Designing a minibinder against an aminomethyltransferase

The target is an aminomethyltransferase from Magnetococcales, and the sequence shown may be just one domain of the protein.

Target sequence: MHRSKPMSQQTPLYPYHVEAGAKMVDFAGWMMPVSYGSQLQEHHQVRQHVGMFDVCHMGHVQVSGPQATAYLQFLLCNDVAKLREAGQAIYTGMLNSSGGVIDDLIVYRDDEQHYHVVVNAANREGDVQWMQDRAQDFEGVTVTLDPQLGMIAVQGPEAQQRVAELFAGVELEALKTFRSIIIEGGRIARTGYTGEDGFELIFPAQTIITLWTRLQAMQVPPIGLGARDTLRLEAGLNLYGSDMDHKIDPLACGMGWTVAWEPTTRMFLGRDYLELLRESGGSSQQRVGLILTDKGVLRAGQPVLFHGRPSGHVTSGTWSPTLEQGIAMARVDASIEIGQMVDVVIRNRSMPARVVGLPFVRHGQVVYKAS

The binder is a helical miniprotein of 67 residues.

Starting binder sequence: MDDMSPEEIQEEMARRTQEFLERFDRGEVTEDDVDEAIEEFFEHRDKNPKIPDEDLDVIFEIMILRQ

Computed backbone of the complex, before any changes:
């Protein structure tokens, strides 16, 4: 029997996006707002003030059991044993046995038997299946996708002030980056995807609706996926599926720092392959920033030439509202150095670009390394 | 386009943007057409500083939708 095409899913906030006049797009099977007017103005709003993002399409996976820590130490290239207190979080790759990145994840520790994992929207079902299959050798470990949880990101230099108004009696000033506070029914995390200060609010759908409408009443404007992309790219933050996939090792895509080599006795999926790479001098490829010297926009897939030779390609590209230049992240030959010039092939032209160190922007300031 | 006033350039770019979006919606836009449109927007923006940044929003929208 031929199965009909599934309908795009809607977040709990879908009606509010439509009411606000957002341009809606199908993103990873979800009807999501791309903008509410001007993507450029939304980008600047986050850099200069504050904005709120519907990110309810992200997945929330509960990992629990007496062997939960040992399981995650095996599953992930970073080491969850670095998480020592309730609410601490870590960024990590989840690798296949060949060292390819299956997804990039944030893992929150509640205690040594309970972890909350945030997974990318496009990978929700695949990640859960992969994680469950790997849990079979760990007695008592359960891996469950929680479809009732949604997420709002509140990002920008004014984010702490606005989130503090939402949660009377919660001490946000003391909450450090990559830490979270567990409260009734949810989590307030000091995390983001913009390069600005900010919070991610993880709560059941009804609470998400209440929080969104309260933030709106506090005049926190909504921000679409378009500005989310320009903001994260300026911040040098990877997008799974664009900047890396299951064929790309973490050293080639700027995730080498997530690989916890110590202790040497920790076996994790992909470790053997990464050990071989390290012994051979590292990956043959690297992630770099590119700044286009002429006017234009860099786009994913565009070839990169170095001294006339194919040397890589753009993996994410845009026009940076902060720099007012075309920018990209690119995967290129490891021999290419910061400060060198490359050419990006656009249509029938070779456009010169400078290789720079990431990120481009942090806390609203241009910070890339030019040499 | 070099002989146009700033206001005439702005009107013509708006018209071309609408036509481009209509062709895009019909599936008639190639990758080469997208690159050409980007080049044209920046060329005319240099010649008319009053062309609003909203024209770049169209290009960003197309880039997101094609991904």
């Amino acid at each position: 029997m031929h199965r009909s095409k599934p309908m795009s899913q809607q977040t709990p906030l879908y009606p509010y996006h439509v009411e606000a006049g957002a341009k809606m797009v199908d993103f990873a099977g979800w009807m999501m707002p791309v903008s509410y007017g001007s993507q450029l103005q939304e980008h600047h709003q986050v850099r200069q003030h504050v904005g709120m993002f519907d990110v309810c399409h992200m997945g929330h996976v509960q990992v629990s059991g007496p062997q939960a820590t040992a399981y995650l130490q095996f599953l992930l290239c970073n080491d969850v044993a670095k998480l020592r207190e309730a609410g601490q979080a870590i960024y990590t790759g989840m690798l296949n046995s060949s060292g390819g990145v299956i997804d990039d994840l944030i893992v929150y520790r509640d205690d040594e038997q309970h972890y909350h994992v945030v997974v990318n929207a496009a990978n929700r079902e695949g990640d859960v299946q992969w994680m469950q299959d790997r849990a079979q050798d760990f007695e008592g470990v359960t891996v469950t996708l929680d479809p009732q949880l949604g997420m709002i990101a509140v990002q920008g230099p004014e984010a702490q002030q606005r989130v503090a108004e939402l949660f009377a009696g919660v001490e946000l000033e003391a909450l450090k980056t990559f830490r979270s506070i567990i409260i009734e029914g949810g989590r307030i995390a000091r995390t983001g995807y913009t390069g600005e200060d900010g919070f991610e609010l993880i709560f059941p759908a009804q609470t998400i609706i209440t929080l969104w409408t309260r933030l709106q009443a506090m005049q926190v404007p909504p921000i679409g996926l378009g500005a989310r992309d320009t903001l994260r790219l300026e911040a040098g933050l990877n997008l799974y599926g664009s900047d890396m996939d299951h064929k790309i090792d973490p050293l080639a895509c700027g995730m080498g720092w997530t690989v916890a080599w110590e202790p040497t006795t920790r076996m994790f999926l992909g470790r053997d392959y990464l050990e071989l790479l390290r012994e051979s001098g590292g990956s043959s490829q690297q992630r770099v920033g590119l700044i286009l010297t002429d006017k234009g926009v860099l786009r994913a897939g565009q070839p990169v030439l170095f001294h006339g030779r194919p040397s890589g390609h753009v993996t994410s590209g845009t026009w940076s509202p902060t720099l007012e230049q075309g920018i990209a992240m690119a995967r290129v030959d490891a021999s290419i150095e910061i400060g060198q010039m490359v050419d990006v092939v656009i249509r029938n032209r070779s456009m010169p670009a400078r290789v720079v160190g990431l990120p481009f922007v942090r806390h609203g300031q241009v910070v890339y390394k030019a040499s | 386009m070099d002989d146009m006033s700033p206001e005439e350039i702005q009107e013509e770019m708006a018209r071309r943007t609408q036509e481009f979006l209509e062709r895009f919606d019909r599936g008639e836009v190639t990758e080469d057409d997208v690159d050409e449109a980007i080049e044209e927007f920046f060329e005319h923006r240099d010649k008319n500083p009053k062309i609003p940044d909203e024209d770049l929003d169209v290009i960003f929208e197309i880039m997101i939708l094609r991904q």

One side of the target's site carries the positively charged Lys295, Arg299, Arg347 and Arg349, next to nonpolar Val297 and Trp319. The binder's second helix lies here. Its third helix reaches toward the target's Ser38, Gln39 and Leu40, and a patch containing Lys23, Val25, Phe27, Val34 and Leu225.

All structures and binding outcomes here are computed, and none is measured. Each variant is made from the best design so far and compared with it, and every replacement is in the binder.

Do alanine in place of Ile38 and tyrosine in place of Arg45 hurt binding?

Result: No, predicted binding is essentially unchanged, and neither replacement is kept. Ile38, in the second helix, rests against the target's Val297, which the smaller alanine only grazes. Arg45 has no steady partner, and tyrosine just brushes the target's Lys295. Elsewhere, the binder's Asp46 loses its salt bridge to Lys295, while its Glu43 gains one to Arg349 and its Asn48 makes a backbone hydrogen bond with Lys295. The gains may offset the losses.

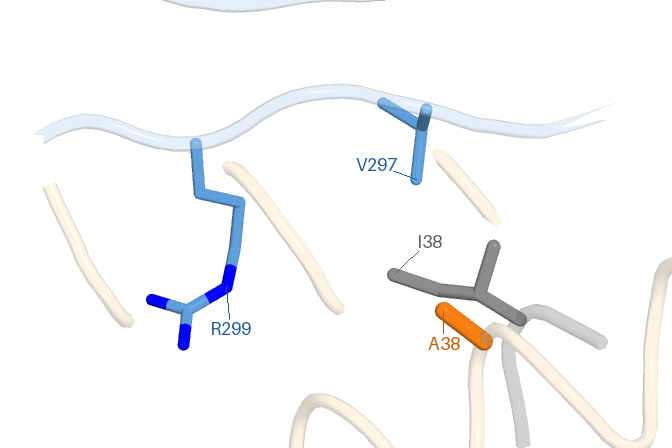
Alanine in place of Ile38 near the target's Val297 and Arg299, with the old side chain gray, the new one orange and target residues blue. Here and below, any dashes link polar atoms that lie close in one sampled model; the text goes by what most predictions agree on, which may be fewer bonds.

Does glutamine in place of Asp35 reduce binding to the target?

Result: Yes, it reduces predicted binding, and Asp35 stays. This second-helix aspartate forms a salt bridge with the target's Arg299 and lies against Ile346 and Arg347. The variant has no reliable modelled placement, so its contacts are unknown. Glutamine is longer and uncharged, and probably suits a spot between arginines less well.

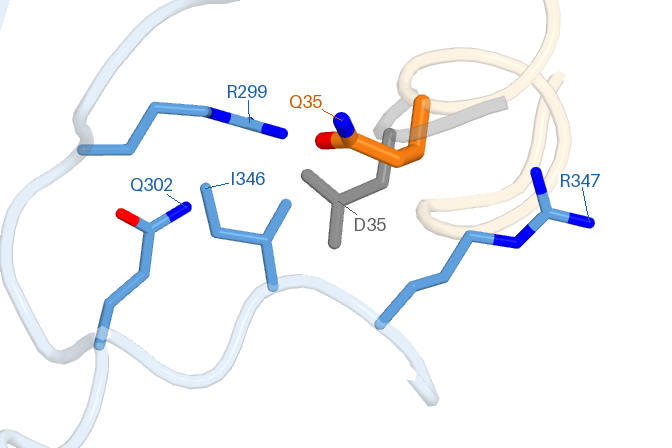
Glutamine in place of Asp35, with the target's Arg299, Gln302, Ile346 and Arg347.

Should the variant with proline in place of Glu61 be considered a downgrade?

Result: Yes, it is a predicted downgrade and is set aside. Glu61, in the third helix, pairs with the target's Lys23, while the proline variant cannot be positioned with confidence. Proline removes the charge, but it also lacks a backbone amide hydrogen and tends to kink helices. Distortion of this contact helix is a plausible cause.

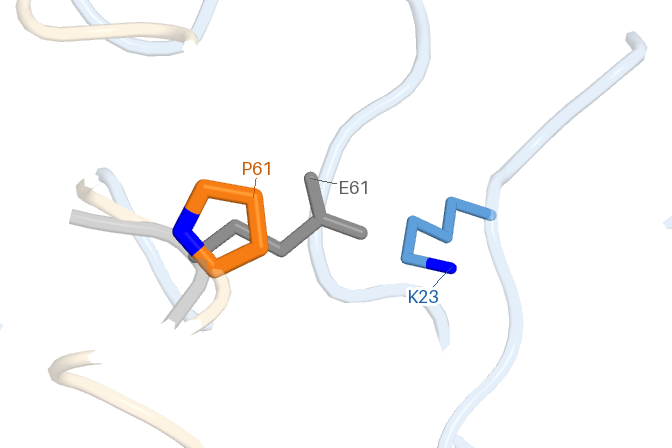
Proline in place of Glu61, beside the target's Lys23.

How do glutamine in place of Glu36 and tyrosine in place of Phe42 affect the bound state?

Result: The bound state is predicted to be destabilised, and both are dropped. In the second helix, Glu36 leans on the target's Arg347, and Phe42 covers Lys295, Gly296 and Trp319. No dependable bound structure emerges for the variant. It loses a negative charge near an arginine and adds a hydroxyl to a packed ring, and either could be costly.

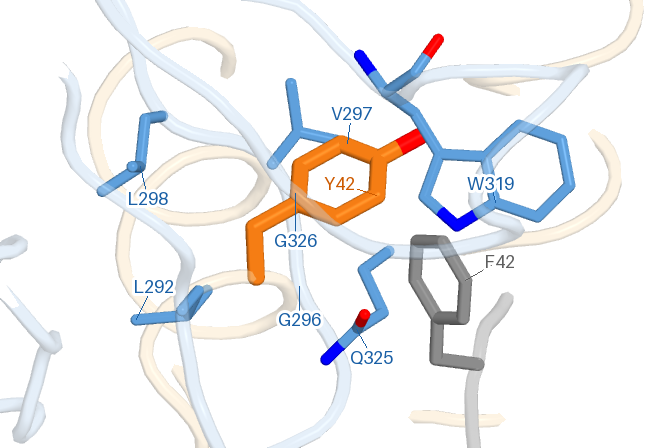
Tyrosine in place of Phe42, with the variant laid onto the earlier design's pose near target residues including Gly296, Val297 and Trp319.

Would valine in place of Asp53 tighten or loosen the grip on the target?

Result: It is predicted to tighten it, and this variant becomes the best design so far. Asp53, in the third helix, hardly reaches the target's Leu40, whereas valine sits against Trp319. A nonpolar side chain likely suits that aromatic surface better than a carboxylate does. Other contacts shift too: the binder's Glu54 takes over from Leu56 against Leu40, its Ile64 reaches Leu225, and its Asp57 loses a hydrogen bond to the Leu40 backbone.

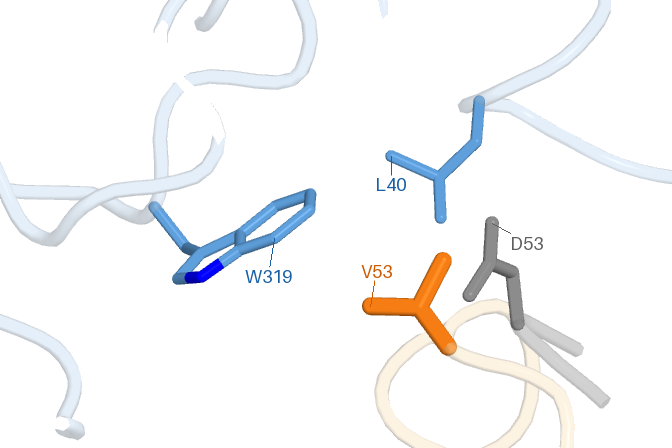
Valine in place of Asp53, with the target's Leu40 and Trp319.

What is the binding outcome of arginine in place of Glu54 together with alanine in place of Glu61?

Result: Predicted binding is severely impaired, and neither is kept. Both positions are in the third helix. Glu54 lies against the target's Leu40, and Glu61 contacts Lys23, Val25 and Val34, with a salt bridge to the lysine. The variant's position on the target is uncertain. Alanine may be too short to cover that patch, and arginine reverses a charge, but their effects cannot be separated.

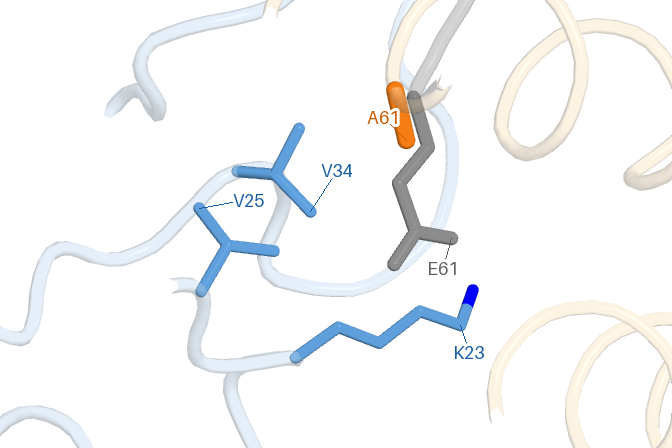
Alanine in place of Glu61, with the target's Lys23, Val25 and Val34.

Do leucine in place of Glu31 and glutamine in place of Ile38 hurt binding?

Result: Yes, they hurt predicted binding and are discarded. Glu31, early in the second helix, holds the target's Arg299 by a salt bridge and a backbone hydrogen bond. Ile38 lies over Gly296 and Val297. No trustworthy placement is found for the variant. Leucine cannot pair with a charge, and glutamine brings a polar group to a nonpolar contact, so either may contribute.

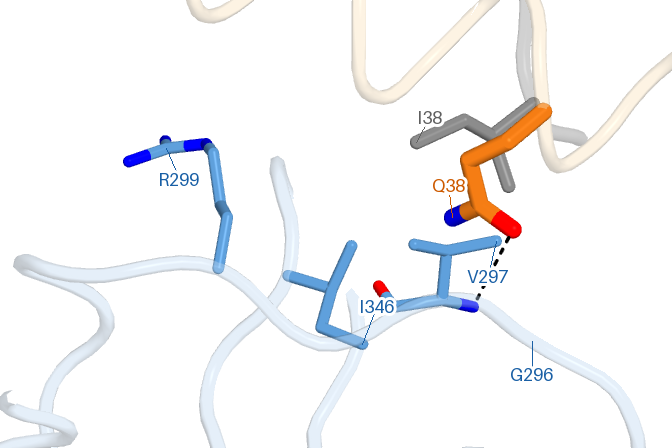
Glutamine in place of Ile38, with the target's Gly296, Val297, Arg299 and Ile346.

Does arginine in place of Glu36 reduce binding to the target?

Result: No, predicted binding holds, though without a gain the design keeps Glu36. Both side chains rest against the target's Arg347, even though arginine brings like charges close together. This second-helix position seems not to need a negative charge. That shifts suspicion toward Tyr42 in the earlier variant with Gln36, without proving it responsible.

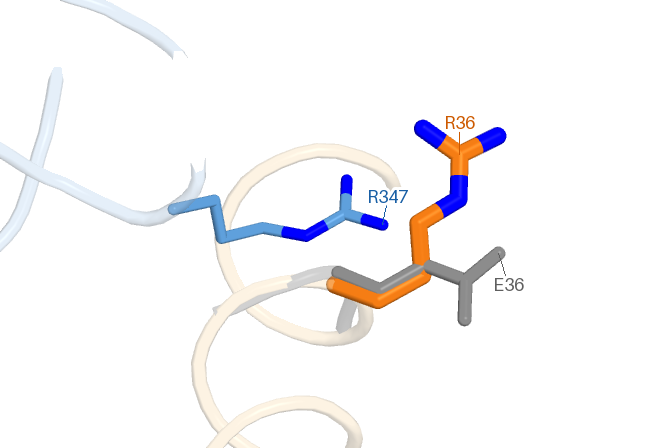
Arginine in place of Glu36, beside the target's Arg347.

Is the variant with glutamate in place of Asp57 a downgrade?

Result: No, it is a predicted upgrade and becomes the best design so far. With Val53 present, Asp57 in the third helix only skims the target's Gly37 to Leu40. Glutamate settles against Ser38, Gln39 and Leu40, hydrogen bonding to Ser38 and to the backbone of Gln39 and Leu40. The charge is the same, so the extra methylene probably supplies the reach these bonds need. The binder's Leu56 also gains contact with Val297.

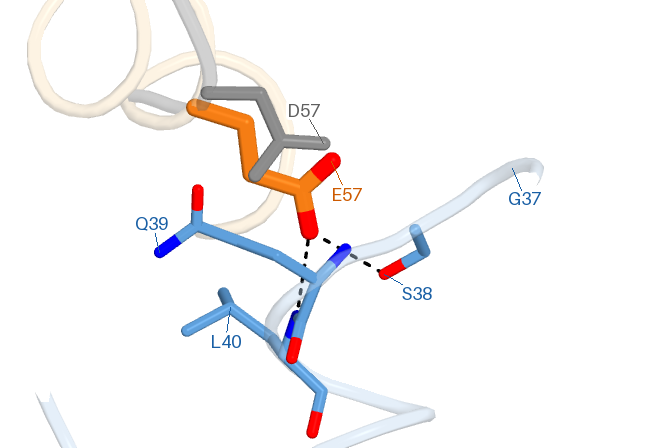
Glutamate in place of Asp57, with the target's Gly37, Ser38, Gln39 and Leu40.

What is the impact on the bound state of leucine in place of Glu31 and glutamine in place of Met63?

Result: The modelled bound state is greatly destabilised, and both are rejected. Leucine still touches the target's Arg299 but loses the salt bridge and backbone hydrogen bond of Glu31. Met63, in the third helix, lies against Val297 and Arg299, which glutamine scarcely meets. The binder's Val34 also loses contact with Arg299, so the hold around this arginine appears to weaken from several sides.

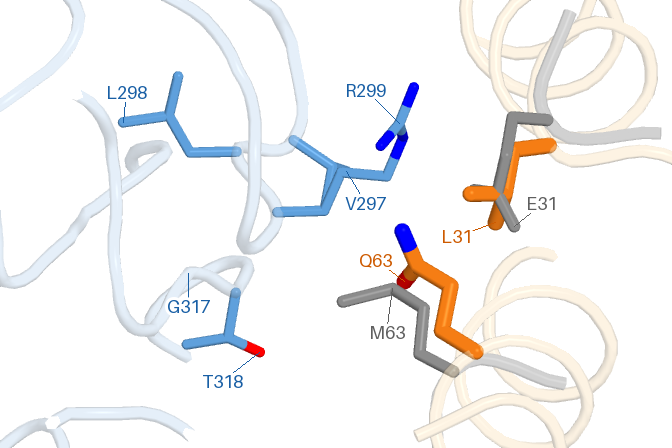
Glutamine in place of Met63 and leucine in place of Glu31, with the target's Val297, Leu298, Arg299, Gly317 and Thr318.

Would glutamine in place of Met63, on its own, tighten or loosen the grip?

Result: Neither, according to the prediction, and Met63 stays. Glutamine trades methionine's packing on the target's Val297 and Arg299 for hydrogen bonds to Asp229 and the Gly317 backbone, apparently an even exchange. The previous variant's large loss therefore points to Leu31, either alone or in combination with Gln63.

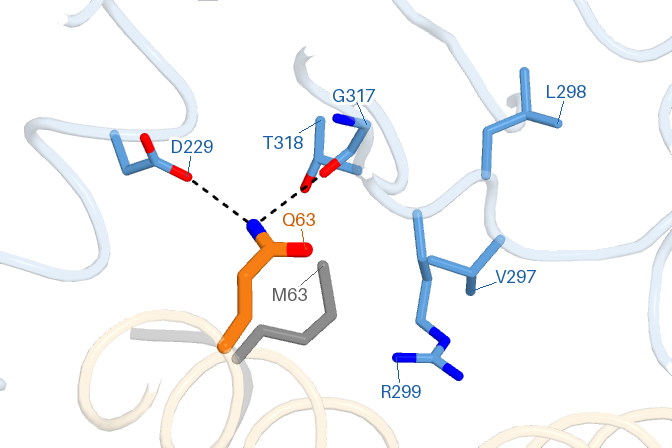
Glutamine in place of Met63, with target residues including Asp229, Val297, Arg299 and Gly317.

How does binding fare with leucine in place of Met63 and aspartate in place of Gln67?

Result: Predicted binding is heavily impaired, and neither is carried forward. Met63 contacts the target's Val297 and Arg299, while Gln67, at the binder's tail, hydrogen bonds to Asp229. The variant has no convincing bound arrangement. Aspartate could repel Asp229, and branched leucine might fit poorly where unbranched methionine and glutamine are tolerated. Neither idea is tested separately.

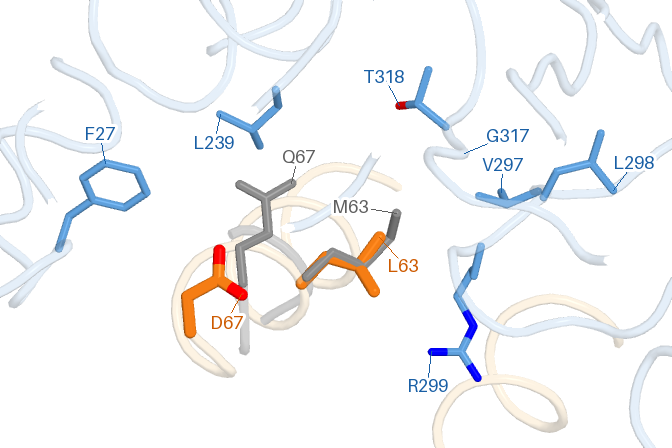
Leucine in place of Met63 and aspartate in place of Gln67, with target residues including Phe27, Leu239, Val297 and Arg299.

Do tyrosine in place of Val34 and leucine in place of Phe42 hurt binding?

Result: Yes, they hurt predicted binding badly, and both are dropped. The binder's Val34 sits against the target's Arg299, and its Phe42, farther along the second helix, against Lys295 and Gly296. The new contacts cannot be established reliably. Tyrosine may crowd the arginine, and leucine may cover the target's loop less well than a flat ring.

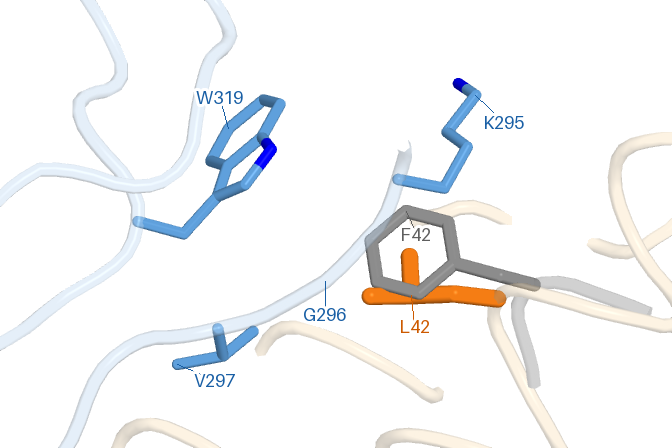
Leucine in place of Phe42, with the target's Lys295, Gly296, Val297 and Trp319.

Do tyrosine in place of Leu21 and leucine in place of Ile64 reduce binding to the target?

Result: No, they increase predicted binding, and both enter the best design so far. Leu21, in the first helix, has no lasting target contact, and tyrosine lightly touches Lys23. In the third helix, Ile64 meets the target's Val34, Leu225, Gly226 and Asp229. Leucine keeps Leu225 and Asp229 and exchanges the others for Phe27. Its different branching may suit this largely nonpolar patch, though Tyr21 could share the credit.

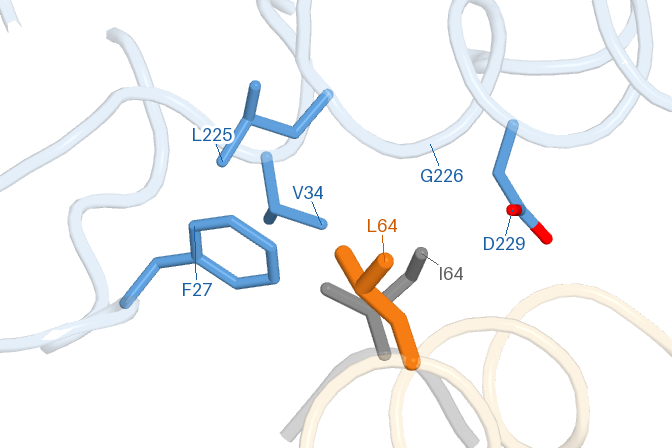
Leucine in place of Ile64, with the target's Phe27, Val34, Leu225, Gly226 and Asp229.

Should the variant with leucine in place of Phe60 and methionine in place of Glu61 count as a downgrade?

Result: No, it is a predicted upgrade, and both are kept. Phe60, in the third helix, presses on the target's Gln39, Leu40, Val297 and Trp319, which leucine touches only lightly. Met61 gives up the salt bridge but still lies against the target's Lys23 and Val34, suggesting that length and packing can stand in for charge here. Meanwhile the binder's Ile38 gains contact with Arg299, Phe42 with Val297, and Leu56 with Trp319. The smaller Leu60 may let the helices settle closer, but neither replacement is isolated.

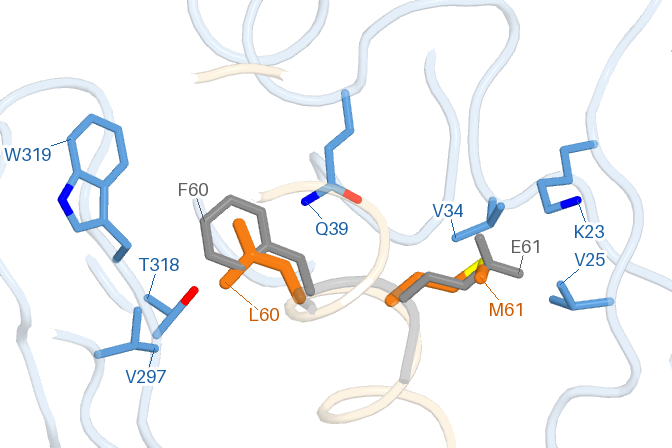
Leucine in place of Phe60 and methionine in place of Glu61, with target residues including Lys23, Val34, Gln39, Val297 and Trp319.

This variant is the best overall, carrying Tyr21, Val53, Glu57, Leu60, Met61 and Leu64. It is predicted to bind far better than the starting design, with a confidently modelled interface.

Final binder sequence: MDDMSPEEIQEEMARRTQEFYERFDRGEVTEDDVDEAIEEFFEHRDKNPKIPVEDLEVILMIMLLRQ

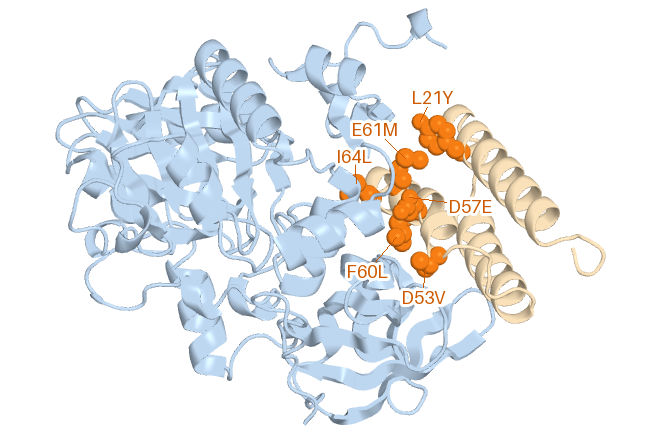
The whole final complex, with the target pale blue, the binder pale orange and side chains that differ from the start as orange spheres.

Against this target, the predictions favor acidic binder residues facing the arginines. Asp35 and, less directly shown, Glu31 matter at Arg299, while Asp32 and Glu39 pair with Arg347 without having been varied. Position 36 tolerates a charge reversal. A glutamate at position 57 is favored for reaching the target's Ser38 and the backbone of Gln39 and Leu40.

The predictions also favor nonpolar packing: Val53 and Leu56 on the target's Trp319, Ile38 and Phe42 over Gly296 and Val297, and Leu64 against Phe27 and Leu225. Met61 with Leu60 suits the site, and position 63 accepts methionine or glutamine. They disfavor proline at position 61 and neutral replacements for the acids at Arg299. Changes at binder positions 34 and 42, Arg54 with Ala61, and Leu63 with Asp67 also warrant caution, although their predicted losses come only from paired replacements.